Biochemist: The target is ArsD, the arsenical resistance operon trans-acting repressor from Listeria, or possibly one domain of it. Its sequence is: MKKISYYYSSENESEINLEIWKSLQSHNEAARKLHFDWTGIVYEIQLKEVGKVDLPELVKVLLDKKGMKALPILVVNEEVYKYGEFSVAYAVEELLDVGVSIQIEE

The starting design is an 85-residue minibinder: NLRPISKEDYENFIKTIEELIEKVEKDEATKEDERLIPEIFKEVLEKILGIDAPLRIYPKPKNKEMKLKLLRLFKKLVEEAWDSQ

The two are predicted to dock like this:
Amino acid sequence: MKKISYYYSSENESEINLEIWKSLQSHNEAARKLHFDWTGIVYEIQLKEVGKVDLPELVKVLLDKKGMKALPILVVNEEVYKYGEFSVAYAVEELLDVGVSIQIEE
Amino acid sequence: NLRPISKEDYENFIKTIEELIEKVEKDEATKEDERLIPEIFKEVLEKILGIDAPLRIYPKPKNKEMKLKLLRLFKKLVEEAWDSQ
């Protein structure tokens, strides 16, 4: 099981990044079963807006050290995986053995 | 629950998937052939599983065994959707 929590500020977060996470959250049981059948990965995604949720200690410490520049903070199984400046798409690809594509509407 | 598919969609899915399996088994699949894998995944999600989203998460199999496993899973889903109607 990969428990993934993404801590972000709505003031500086990209809509594309949030759509990636929301796309993963929107997968129904059949889609999740398909993903598990070929990868063996079970995952849970939580989006955590700073200022609207209680923050765990590891997130508070990082915010105290770095300020708002620490955001976003990606926590996997209660350990900081990545923070600050990183590609959400690449992080998802690493964690879940998937590719991320962005469909451009015409 | 699986969505019903037309006979035309069923035949196209099966033909495409079986041809790709054969090429992968024989180590004859090109990069262009392998780009069909995410396209098939997208169509399975939309037409069979009823999932429609602006961003796509697609499988990225790392080796031949995983490619074949995934293609066989797609074929099974297409067959189940056809047989369930």

Which part of the target forms the site?

Structural biologist: A largely helical stretch from Ile16 to Thr39, together with Glu93 to Gln103, which includes a short strand. The structures, and each verdict on whether a mutation strengthens, weakens or maintains binding, are computed rather than measured.

Biochemist: The first round is A53E, in a binder loop. What does the alanine touch?

Structural biologist: That is unclear, because the starting design cannot be placed reliably on the target. The mutant is about level by the score, so the start remains the running best. Glu53 only grazes target Ser26, apparently too little to anchor the binder.

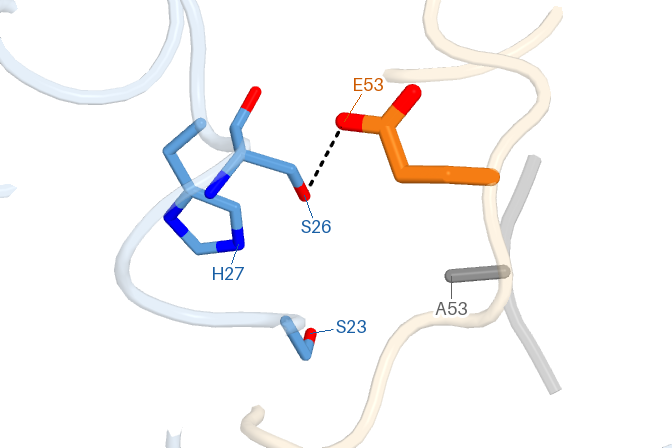
A53E near target Ser23, Ser26 and His27, with the old side chain gray, the new one orange and target residues blue. In every panel, a dashed line is a polar contact in that particular model; the text follows the consensus of the predictions, so the two can differ.

Biochemist: What about Y58E, on the binder's strand?

Structural biologist: Tyr58 likewise has no assignable partners in the start. The calculation shows no real preference, and tyrosine stays. The placement is still uncertain with glutamate, so there are no contacts to interpret.

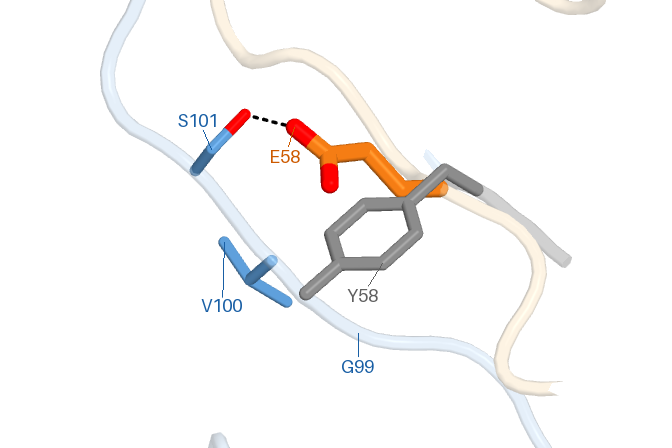
Y58E beside target Gly99, Val100 and Ser101.

Biochemist: And L73A, in the binder's third helix?

Structural biologist: The leucine's contacts are also unknown. This mutation is strongly favored by the calculation and gives the new running best. The binder now has a defined position, with Ala73 just brushing target Leu34, Asp37 and Trp38. Since alanine contributes so little contact, the likely benefit is room: leucine may have kept the two helices from settling together.

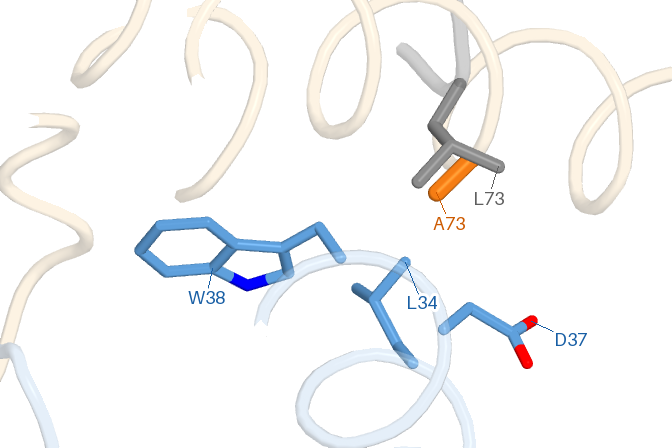
L73A with target Leu34, Asp37 and Trp38.

Biochemist: With Ala73 in place, what does L70F do, a turn away?

Structural biologist: Binder Leu70 rests against target Trp38. The mutant is far inferior by the score, so leucine is kept. With phenylalanine the complex again becomes uncertain, which suggests that a larger, rigid ring fits poorly beside the tryptophan, however hydrophobic it is.

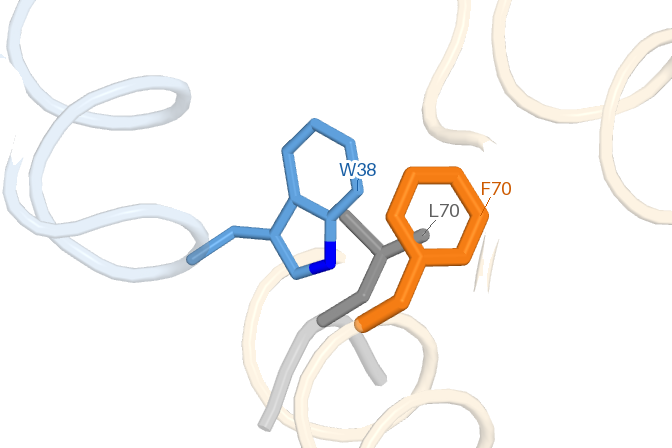
L70F next to target Trp38.

Biochemist: How does F41Y/F74L fare, changing the binder's second and third helices together?

Structural biologist: Both phenylalanines lie against target Leu34. The pair is favored by the calculation and joins the running best. Both replacements still contact Leu34. Elsewhere, binder Leu55 gains target Glu19 and Ile20, and binder Lys60 forms a salt bridge with target Glu93, while binder Lys76 and Leu77 lose their respective contacts with target Asp37 and Leu34. The binder seems to reseat itself, but neither mutation can be credited alone.

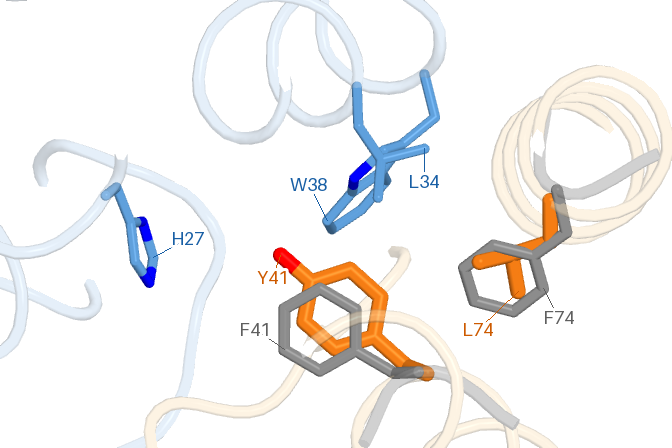
F41Y/F74L around target His27, Leu34 and Trp38.

Biochemist: R56D reverses a charge on the binder's strand. What happens?

Structural biologist: Arg56 makes a backbone-to-backbone hydrogen bond with target Ser101 and leans on target Gln103. Aspartate is superior by the score and is carried forward. It keeps the backbone bond and gives up Gln103, while binder Ile51 gains target Ala31. A shorter side chain may let the neighboring loop settle, though no new charge pair explains the gain.

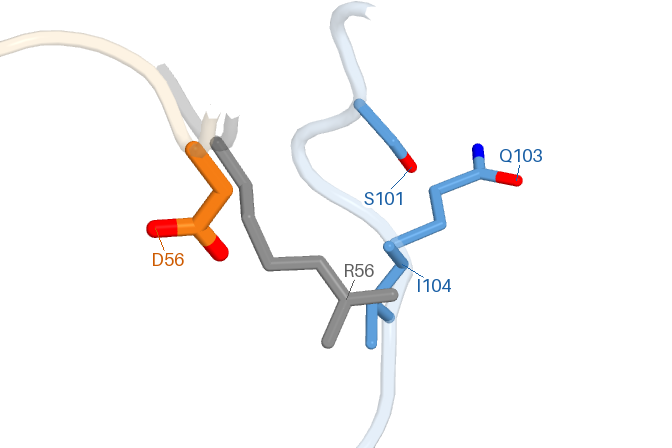
R56D alongside target Ser101, Gln103 and Ile104.

Biochemist: What about K62N, in the loop after that strand?

Structural biologist: Binder Lys62 forms a salt bridge with target Asp97. The calculation heavily disfavors the mutation, and lysine stays. Asn62 finds no lasting partner, and binder Ile51 and Ile57 lose target Ala31 and Ser23, respectively. A short, neutral amide cannot replace the charge pair, which probably steadies more than its own loop.

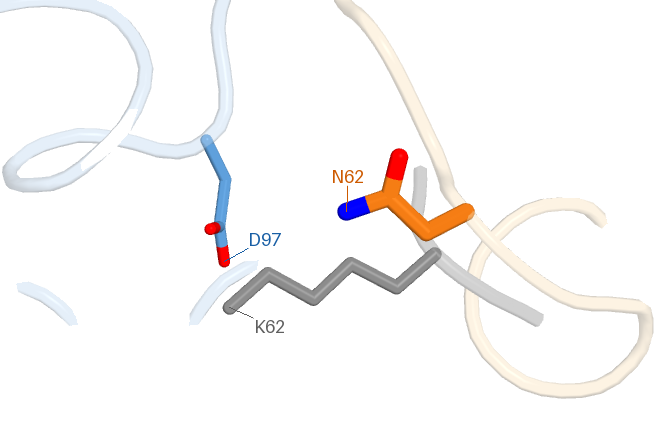
K62N near target Asp97.

Biochemist: The next round combines that loop and the third helix in P61K/L70V. How does it compare?

Structural biologist: Binder Pro61 and Leu70 both press on target Trp38. The combination is much inferior by the score and is dropped. Val70 still meets Trp38, and binder Tyr41 gains packing and a hydrogen bond there, but Lys61 scarcely reaches target Asp97. Binder Lys60 loses its backbone bond to Asp97, and the same Ile51 and Ile57 contacts disappear. Losing proline's rigidity may loosen the loop, although valine could share the blame.

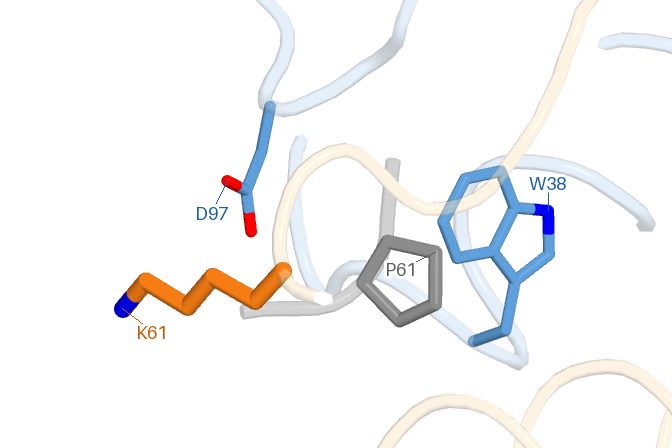
P61K with target Trp38 and Asp97.

Biochemist: And L70H on its own?

Structural biologist: This again replaces the leucine against target Trp38. It is strongly disfavored by the calculation, leaving the running best unchanged. His70 keeps contact with the ring, but binder Met66 loses target Thr39 and Asp97, and binder Ile57 loses target Ser23. Taken with phenylalanine and, less cleanly, valine, this suggests that the position needs leucine's particular aliphatic shape.

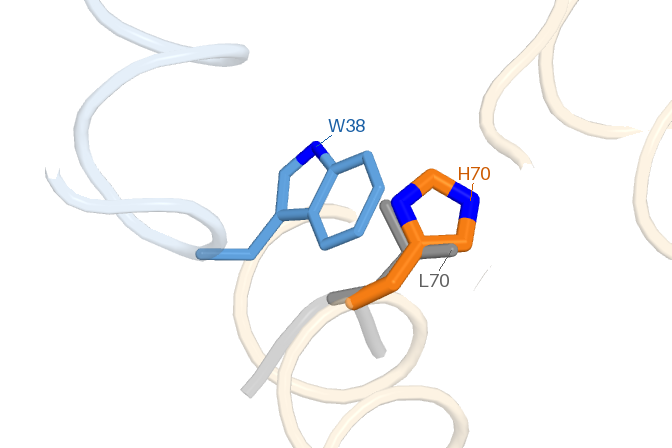
L70H beside target Trp38.

Biochemist: Farther along that helix, what does L77V do?

Structural biologist: Binder Leu77 sits against target Leu34, though that contact weakened in an earlier round. Valine is superior by the score and enters the running best. It only skims Leu34, and binder Met66 loses target Thr39, so the contacts don't explain the improvement. As at position 73, less bulk may ease the fit.

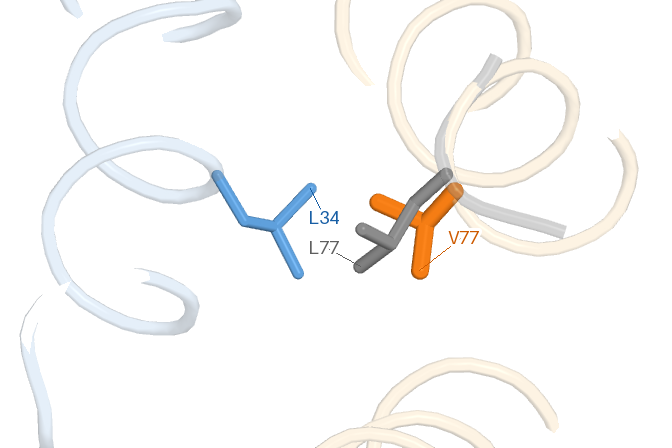
L77V near target Leu34.

Biochemist: What about L55N, just before the binder's strand?

Structural biologist: Leu55 nestles among target Glu19, Ile20, Val100 and Ile102, with a backbone hydrogen bond to target Ser23. The calculation disfavors asparagine, so leucine remains. Asn55 makes only glancing contact with Ser23; binder Ala53 and Pro54 lose that serine, and Pro54 also loses Glu19. A polar amide presumably suits this largely hydrophobic patch poorly.

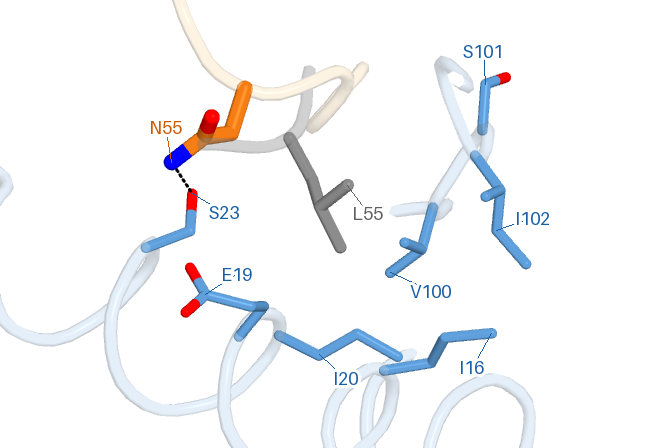
L55N among target Ile16, Glu19, Ile20, Ser23, Val100 and Ile102.

Biochemist: How does Y41I/A73S come out?

Structural biologist: Binder Tyr41 lies on target Leu34, while Ala73 lightly touches target Leu34 and Asp37. By the score this pair is far inferior, and neither mutation is kept. Ile41 has no stable partner, and Ser73 only brushes Leu34, Asp37 and Trp38. Binder Ile57 gains target Ile20, but Ala53 and Pro54 lose the same contacts as in the previous round. Either the missing aromatic ring or a hydroxyl in a tight space could be responsible.

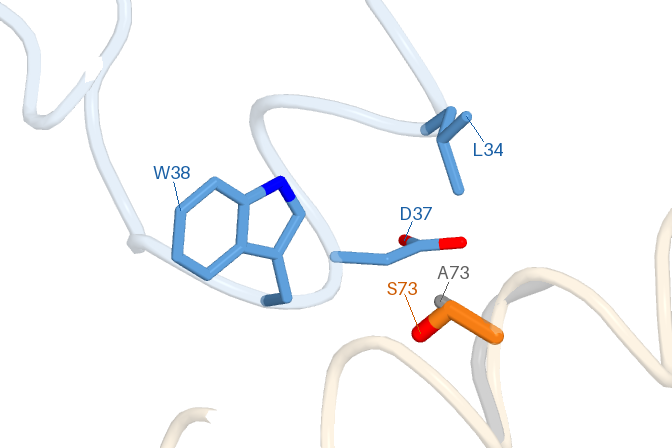
A73S facing target Leu34, Asp37 and Trp38.

Biochemist: Back in the binder's loop, what about A53G?

Structural biologist: Ala53 now rests on target Ser23. The calculation rates the two designs about equally, and alanine stays. Gly53 makes a backbone hydrogen bond to target Gln103, while binder Pro54, Leu55 and Ile57 lose interactions with Ser23. The gain and losses may roughly cancel.

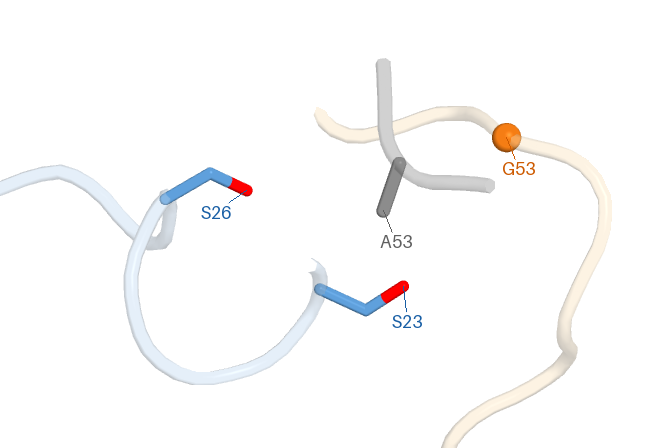
A53G near target Ser23 and Ser26.

Biochemist: And L55M?

Structural biologist: Binder Leu55 spans target Glu19, Ile20, Val100 and Ile102, as before. Methionine is essentially tied by the score and is not adopted. It preserves all those contacts and the backbone bond to target Ser23. Set beside asparagine, it suggests that a sizable nonpolar side chain matters here, with some latitude in shape.

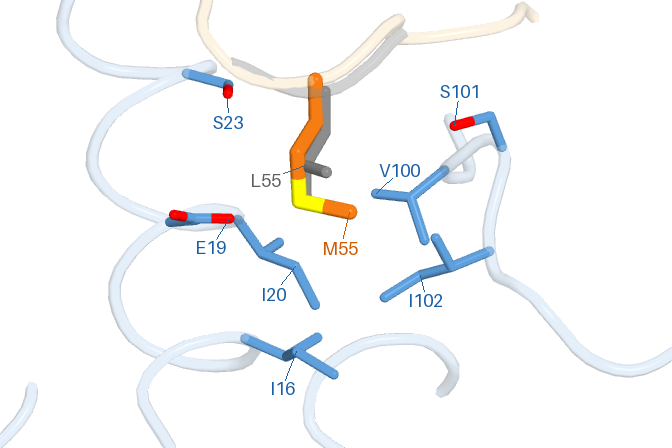
L55M among target Ile16, Glu19, Ile20, Ser23, Val100 and Ile102.

Biochemist: What does K76R do in the binder's third helix?

Structural biologist: Lys76 sits near target Lys33, another positive charge. The mutation is neither favored nor disfavored to any clear degree, so the running best stands. Arg76 forms a salt bridge with target Asp37, but such a pair may earn little if water competes for both charges.

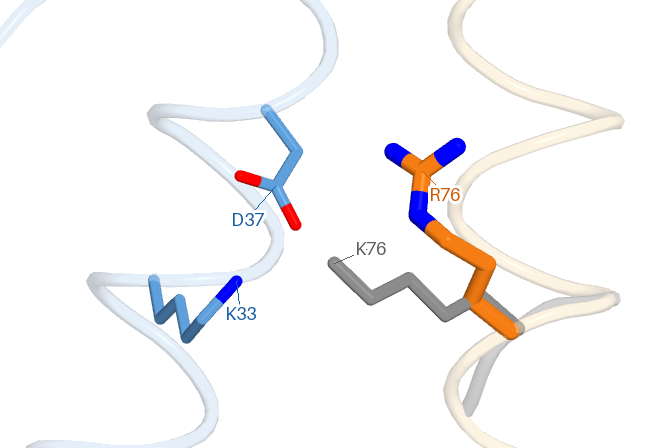
K76R with target Lys33 and Asp37.

Biochemist: And M66R/L74H, in the same helix?

Structural biologist: Binder Met66 contacts target Trp38 and Asp97, and binder Leu74 covers target Leu34. The pair is disfavored by the calculation and set aside. Arg66 merely grazes target Trp38 and Thr39, His74 hardly meets Leu34, and binder Tyr41 loses Leu34 too. Polar replacements probably erode the hydrophobic packing, though their separate effects are unknown.

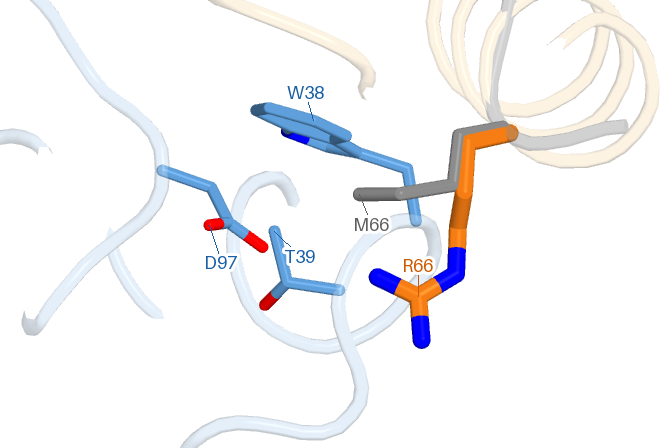
M66R near target Trp38, Thr39 and Asp97.

Biochemist: Which design ranks highest overall?

Structural biologist: The one carrying F41Y/R56D/L73A/F74L/L77V. It is far superior to the start by the score, and its interface is predicted with confidence. Its sequence is: NLRPISKEDYENFIKTIEELIEKVEKDEATKEDERLIPEIYKEVLEKILGIDAPLDIYPKPKNKEMKLKLLRALKKVVEEAWDSQ

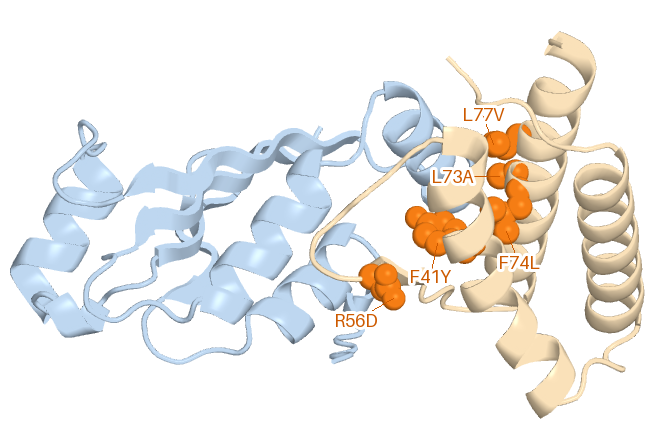
The whole final complex, with the target pale blue, the binder pale orange and side chains that differ from the start as orange spheres.

Biochemist: So what does this target want from a binder?

Structural biologist: The predictions favor closely fitted hydrophobic cover for target Leu34 and Trp38. Binder Tyr41 and Leu74 meet the leucine, while Pro59, Pro61, Met66, Lys69 and Leu70 surround the tryptophan. Leucine is preferred at binder position 70, whereas the smaller alanine and valine are preferred at 73 and 77.

Along the target's strand, binder Asp56, Tyr58 and Lys60 make backbone bonds to target Ser101, Gly99 and Asp97, with aspartate favored over arginine at 56. At one end, the predictions favor leucine or methionine at binder position 55, reaching target Ile20, Val100 and Ile102. At the other, they favor binder Lys62 paired with target Asp97, beside the modelled bridge from binder Lys60 to target Glu93.

In the binder, they argue against leucine's bulk at 73, rings at 70, a polar amide at 55 and losing the charge at 62. Paired mutations add less certain warnings against replacing Pro61, removing the ring at 41, or making 66, 73 and 74 polar.